A nanobody against an XRE family transcriptional regulator

The starting design is a nanobody that rests its CDR2 and CDR3 loops on a mostly helical face of an XRE family transcriptional regulator from Alteromonadales, possibly one domain of that protein. All structures and effects described here come from computation, not from experiment.

Target: MQVKSFFTERLKQARQSMKISQKDLGIKIGIDPGSASGRMNHYETGRHMPDIAILKKMATELNVPVNYFFCESEESATLACLIDKLDENGKRKLIQLLQAK

Starting nanobody, numbered sequentially rather than by an antibody scheme: QVQLQESGGGLVQAGESLRLSCAASGGTSSIKAMGWFRQAPGKEREFVASINLLLERTYAMDFVKGRFTISRDNSKNTLYLQMNSLKPEDTAVYYCAATEKIRFILDEKSADYWGQGTQVTVSS

Co-folded model of the target and the binder:
Amino acid sequence: MQVKSFFTERLKQARQSMKISQKDLGIKIGIDPGSASGRMNHYETGRHMPDIAILKKMATELNVPVNYFFCESEESATLACLIDKLDENGKRKLIQLLQAK
Amino acid sequence: QVQLQESGGGLVQAGESLRLSCAASGGTSSIKAMGWFRQAPGKEREFVASINLLLERTYAMDFVKGRFTISRDNSKNTLYLQMNSLKPEDTAVYYCAATEKIRFILDEKSADYWGQGTQVTVSS
Repeated sequence: MQVKSFFTERLKQARQSMKISQKDLGIKIGIDPGSASGRMNHYETGRHMPDIAILKKMATELNVPVNYFFCESEESATLACLIDKLDENGKRKLIQLLQAK
Repeated sequence: QVQLQESGGGLVQAGESLRLSCAASGGTSSIKAMGWFRQAPGKEREFVASINLLLERTYAMDFVKGRFTISRDNSKNTLYLQMNSLKPEDTAVYYCAATEKIRFILDEKSADYWGQGTQVTVSS
């Protein structure tokens, strides 16, 4: 079992995937530029947990669904991202496929 | 059996670019992630960059600060690492790795297959 929460690893991984610094992400989600780097570092190290409003903004900027941050397995996190790319018709088809199991 | 062959290493001057290639062969349809590691003299092998092949989503460590880009060719059998603005600190043997596990970032334990490595030397 890891010492860090899954949230901190997921946030760091998604930010690195977008090739964006902690400071730039903080600014993009509306944190004052003077405190953006520090506040984002506290989120990534687990010193503070962002509220729902900040989570939604981070998810949008990082192009991941909010639930991605809380997926314990790599499979679940990958699945969350794949499902988020589907339109509503694609999601309905997936629901039908899974119900047939 | 999956086999990985790196190429493209060499000696370059600081500030120049190199593109490393990793050709994958064998039962490659089972591979879910690929990536690059490096090992500088006297140091532990460290993760550099990876790609989740199901999402085509890439990751690179902060120490490369956007200078390195991981990508694949159209056939998806070759993984690239484009290395720009090279520094002497980038001098290392670079290894290609692959796994049948779903991964966003690779580590030594999750990598199922390794290449032999290719030397990159950056002179000042």

In CDR2, N52 hydrogen-bonds to target T78, L54 packs against that threonine, and L55 covers target T78, C81 and L82. Binder R57, T58 and Y59 gather around target S17. In CDR3, I102 and R103 lie against target E74, I105 meets target Q13, and F104 spans target Q13, Y68, E74, A77 and T78. Each step changes the parent, the best design so far.

The first step, I102→L in CDR3, gives a far poorer predicted binder. The isoleucine packs against target E74, E75 and T78, whereas the leucine variant cannot be placed with confidence. The two are isomers, so the site probably depends on side-chain shape as well as hydrophobicity.

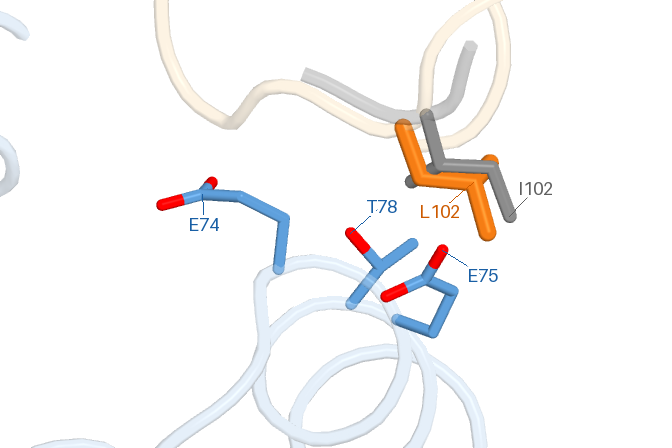
I102→L beside target E74, E75 and T78, with the old side chain gray, the new one orange and target residues blue. The close-ups each come from a single predicted structure, whose polar contacts are dashed; the text counts only contacts that most of the models share.

With K32→S in CDR1, predicted binding is essentially unchanged. Neither side chain makes steady contact with the target. The hydrogen bond from binder N52 to target T78 disappears at no evident cost, and the parent is kept.

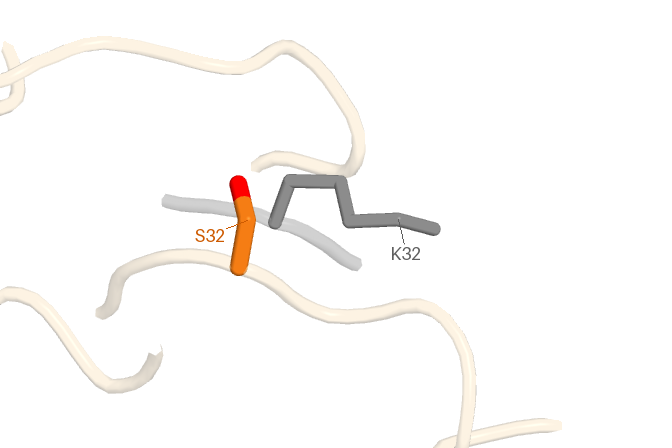
K32→S, with no target residue near enough to draw.

R57→Y in CDR2 is expected to reduce affinity. The arginine packs on target S17 and hydrogen-bonds to the backbone of target L62; the tyrosine variant has no reliable pose. Tyrosine may give up that bond without gaining enough packing in return.

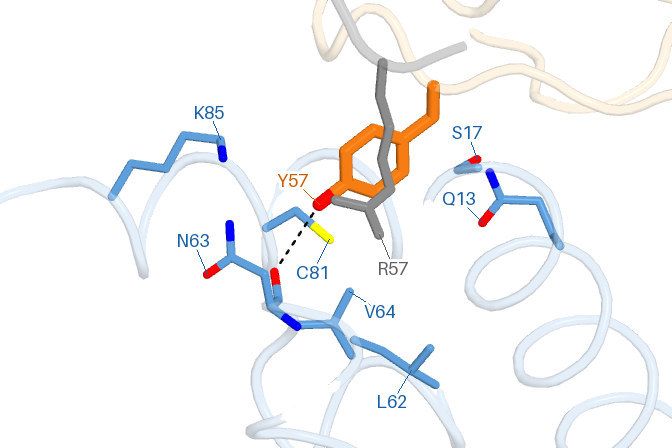
R57→Y among target Q13, S17, L62, N63, V64, C81 and K85.

Combining Y59→H in CDR2 with F104→R in CDR3 has a strongly negative predicted effect. In the parent, Y59 lies on target Q13 and S17, while F104 bridges two helices and bonds through its backbone to target E74. No convincing complex emerges. A charge in the phenylalanine's partly nonpolar seat is a plausible cause, though the histidine may contribute.

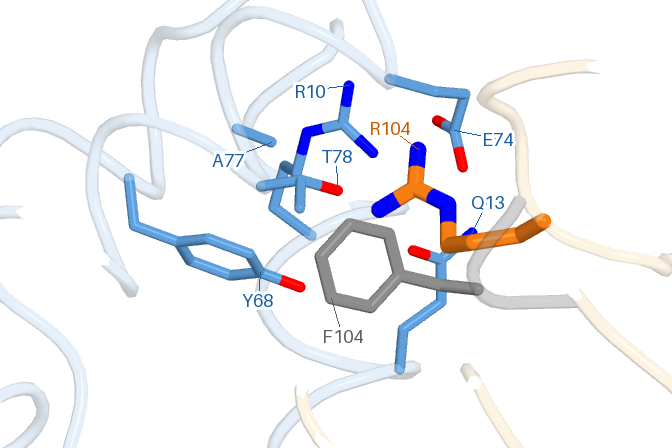
F104→R laid onto the parent's pose, with target R10, Q13, Y68, E74, A77 and T78.

Predicted binding falls sharply with L54→F, Y59→L and R103→P together. The original residues touch target T78, Q13 and S17, and E74, respectively, and the variant's placement is uncertain. Proline could distort CDR3 just ahead of F104, but added bulk at 54 or the missing ring at 59 could also be responsible.

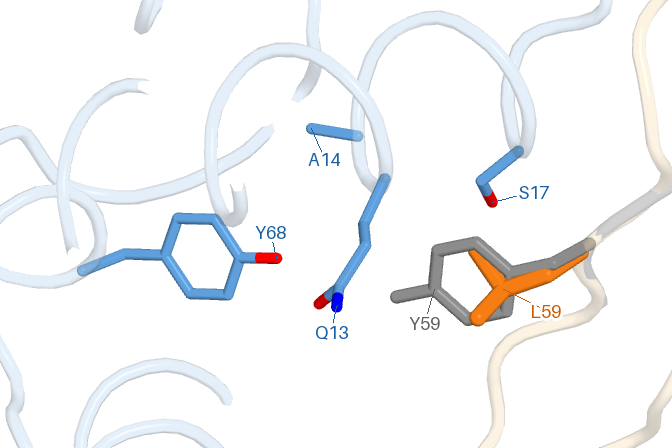
Y59→L superimposed on the parent's pose, near target Q13, A14, S17 and Y68.

The set L54→M, Y59→K and I102→L makes a much poorer predicted binder, with no dependable pose. It alters residues that pack against both target helices. Since I102→L is damaging alone, little can be inferred about the methionine or lysine.

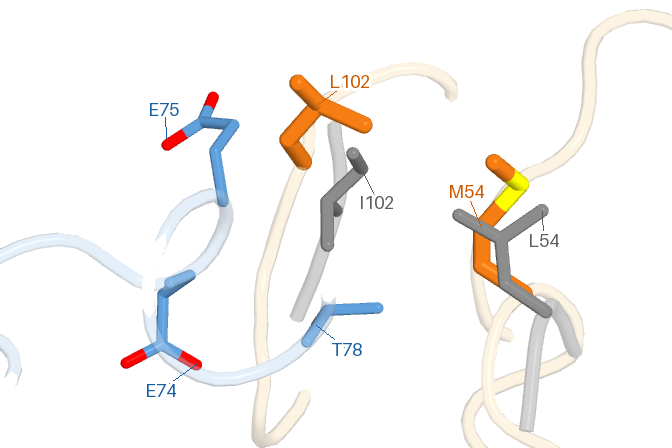
I102→L and L54→M overlaid on the parent's pose, with target E74, E75 and T78.

Pairing K32→S with L54→I leaves predicted binding about the same. The isoleucine keeps the leucine's contact with target T78 and also reaches L82, while position 32 stays out of contact and binder N52 again loses its hydrogen bond. The extra nonpolar contact brings no net gain, so the parent stands.

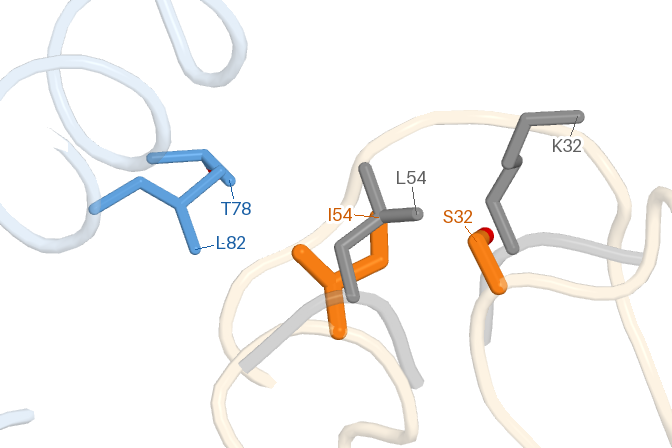
L54→I and K32→S, with target T78 and L82.

R57→W with S110→D in CDR3 is expected to enhance affinity. Tryptophan gives up the arginine's bond to target L62 but packs against target Q13, A14, S17, V64, Y68 and C81. Binder T58 loses its backbone bond to target S17, and binder F104 leaves target Y68. Position 110 has no steady contact before or after, so the likelier source of the gain, though not isolated, is the broad indole filling a largely nonpolar hollow better than arginine or tyrosine can. Both changes enter the parent.

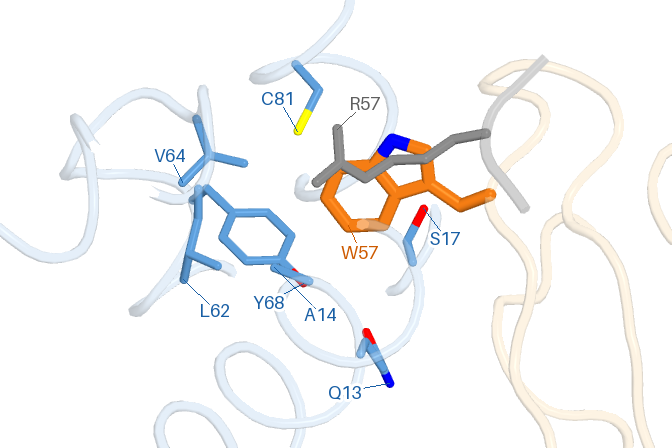
R57→W amid target Q13, A14, S17, L62, V64, Y68 and C81.

D112→E in CDR3 has a neutral predicted effect and is not retained. It lengthens an acidic side chain, and neither form engages the target steadily.

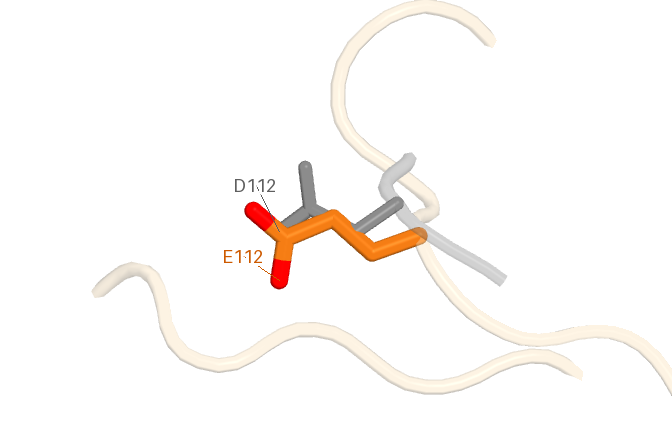
D112→E, with no target residue within drawing range.

After E56→G in CDR2, predicted binding is about level with the parent's, and the change is set aside. Although flanked by interface residues, neither glutamate nor glycine holds a contact, suggesting that this side chain is dispensable.

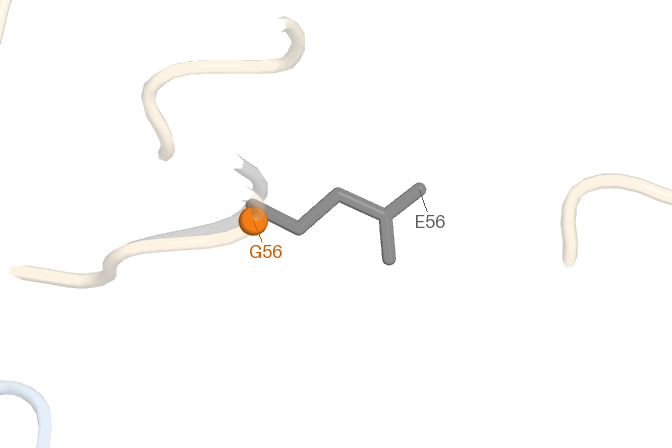
E56→G, with no target residue close enough to show.

N52→Q, L54→I and E56→G together yield a better predicted binder, which becomes the parent. The longer glutamine preserves the hydrogen bond to target T78, isoleucine extends the packing from T78 to L82, and position 56 remains out of contact. Elsewhere, binder I102 leaves target T78, and two links present in the outgoing parent vanish: a backbone bond from binder A60 to target Q16, and a salt bridge from binder D62 to target K12. The loop may fit the helix better as a whole, but no single change can be credited.

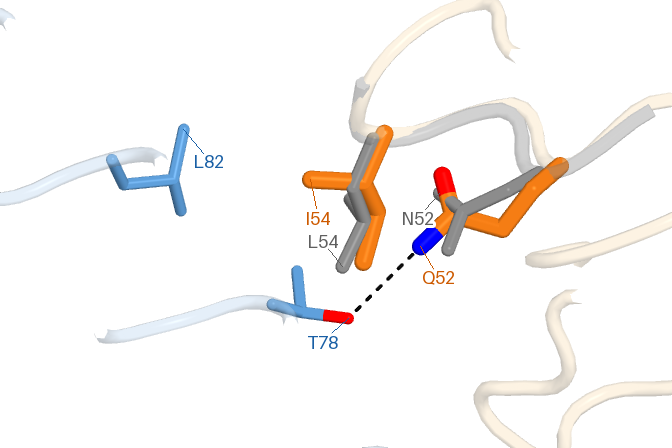
L54→I and N52→Q next to target T78 and L82.

Predicted binding is reduced by L55→I with F104→L. Leucine 55 covers target T78, C81 and L82, but isoleucine reaches only L82. At 104, leucine keeps target Q13 while losing E74, A77 and the backbone bond to E74. Binder I102 regains target T78, apparently too little to offset the thinner packing at both sites.

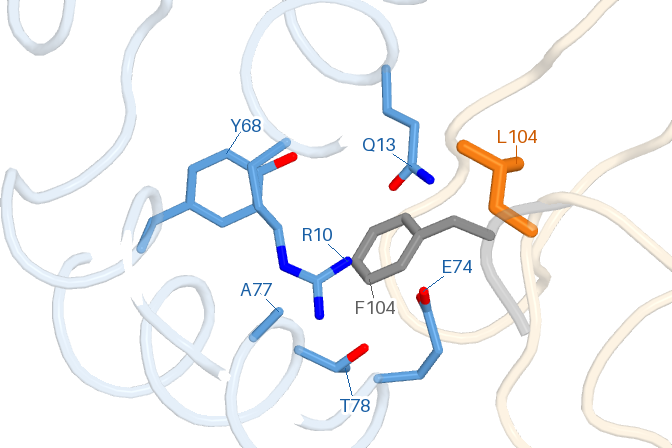
F104→L with target R10, Q13, Y68, E74, A77 and T78.

The CDR2 changes L55→E, T58→S and Y59→V are expected to weaken affinity greatly. In the parent, L55 sits on its mostly nonpolar patch, T58 hydrogen-bonds to target K19, and Y59 packs on target Q16. The variant finds no trustworthy pose. A carboxylate against target C81 and L82 would probably be costly, although the smaller residues at 58 and 59 may share the blame.

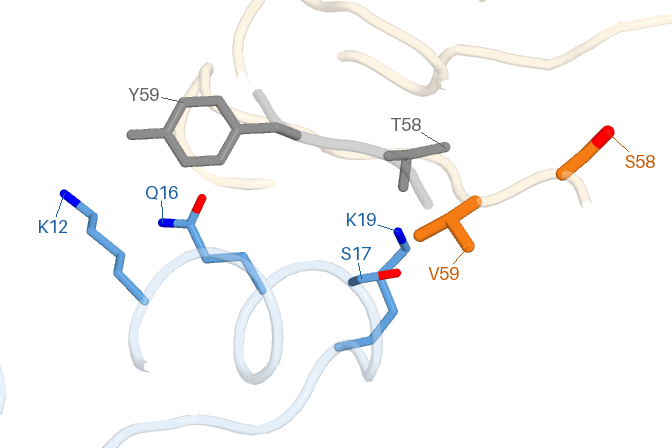
Y59→V and T58→S placed on the parent's pose, near target K12, Q16, S17 and K19.

For I105→V in CDR3, the predicted effect is positive, and the change is carried forward. The isoleucine by now only grazes target Q13, whereas valine packs against it. Binder T58 recovers its backbone bond to target S17, and binder Y59 and R103 regain target Q13 and E74, respectively. Removing one carbon may let both loops settle closer.

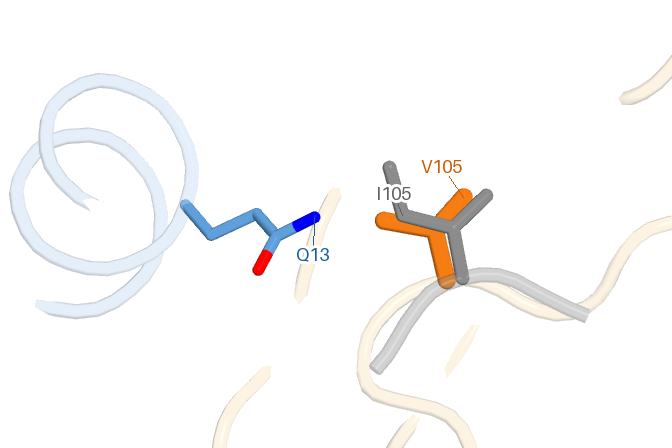
I105→V beside target Q13.

On this parent, K32→S gives a poorer predicted binder. Position 32 still makes no steady contact, yet binder T58 loses its backbone bond to target S17, and binder Y59 parts from target K12 and Q13. The effect seems indirect, and the contacts do not reveal why a previously neutral change now matters.

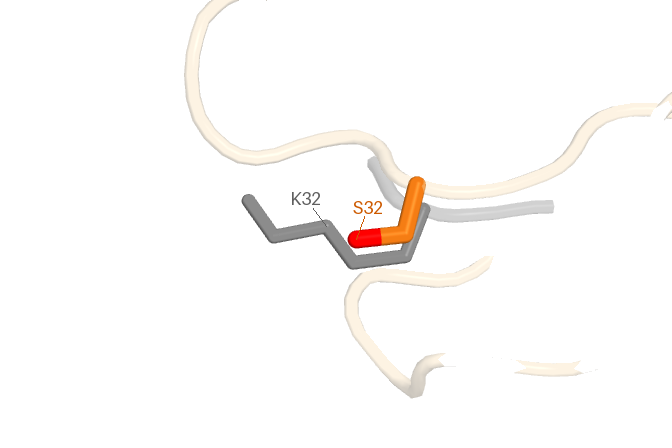
K32→S, with no target residue in drawing distance.

W57→I lowers predicted binding steeply. The tryptophan reaches from target A14 across to V64, Y68 and C81, and with isoleucine no credible pose remains. A short, branched side chain presumably cannot span this hollow, however hydrophobic it is.

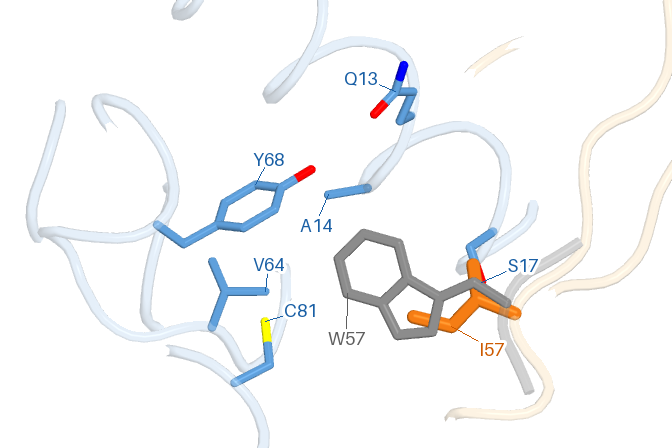
W57→I set onto the parent's pose, among target Q13, A14, S17, V64, Y68 and C81.

The best design carries N52→Q, L54→I, E56→G, R57→W, I105→V and S110→D. It is a far better predicted binder than the start, although its modelled interface is only moderately confident and leaves framework K65 near the like charge of target R15.

Final nanobody: QVQLQESGGGLVQAGESLRLSCAASGGTSSIKAMGWFRQAPGKEREFVASIQLILGWTYAMDFVKGRFTISRDNSKNTLYLQMNSLKPEDTAVYYCAATEKIRFVLDEKDADYWGQGTQVTVSS

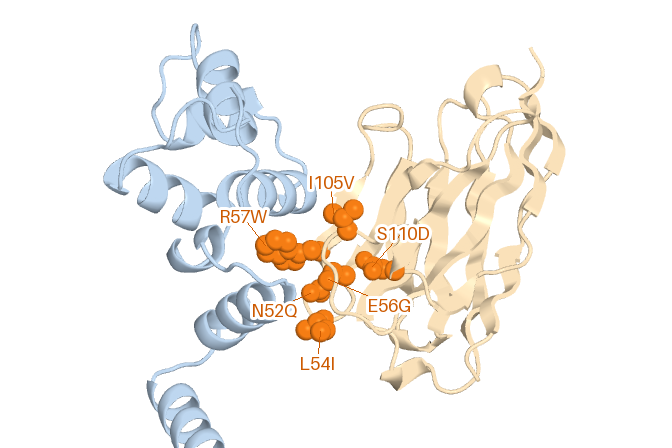
The final complex, with the target pale blue, the binder pale orange and side chains that differ from the start as orange spheres.

Against this target, the predictions favor closely shaped packing across two helices. Binder position 57 is best served by tryptophan, lying between target A14, V64, Y68 and C81. The patch of target T78, C81 and L82 suits leucine at binder 55, with isoleucine at 54 and a hydrogen-bonding amide at 52. Binder T58 and Y59 supply hydrogen bonds and a ring along target K12 to K19. In CDR3, the models prefer isoleucine at 102 against target E74 and E75, phenylalanine at 104 between target Q13 and A77, and a compact valine at 105.

The predictions argue against leucine at 102, tyrosine or isoleucine at 57, and serine at 32 in the final design. Less certainly, since these changes come only in combinations, they discourage charged or reshaped side chains at 55 and 104, proline at 103, and replacing Y59.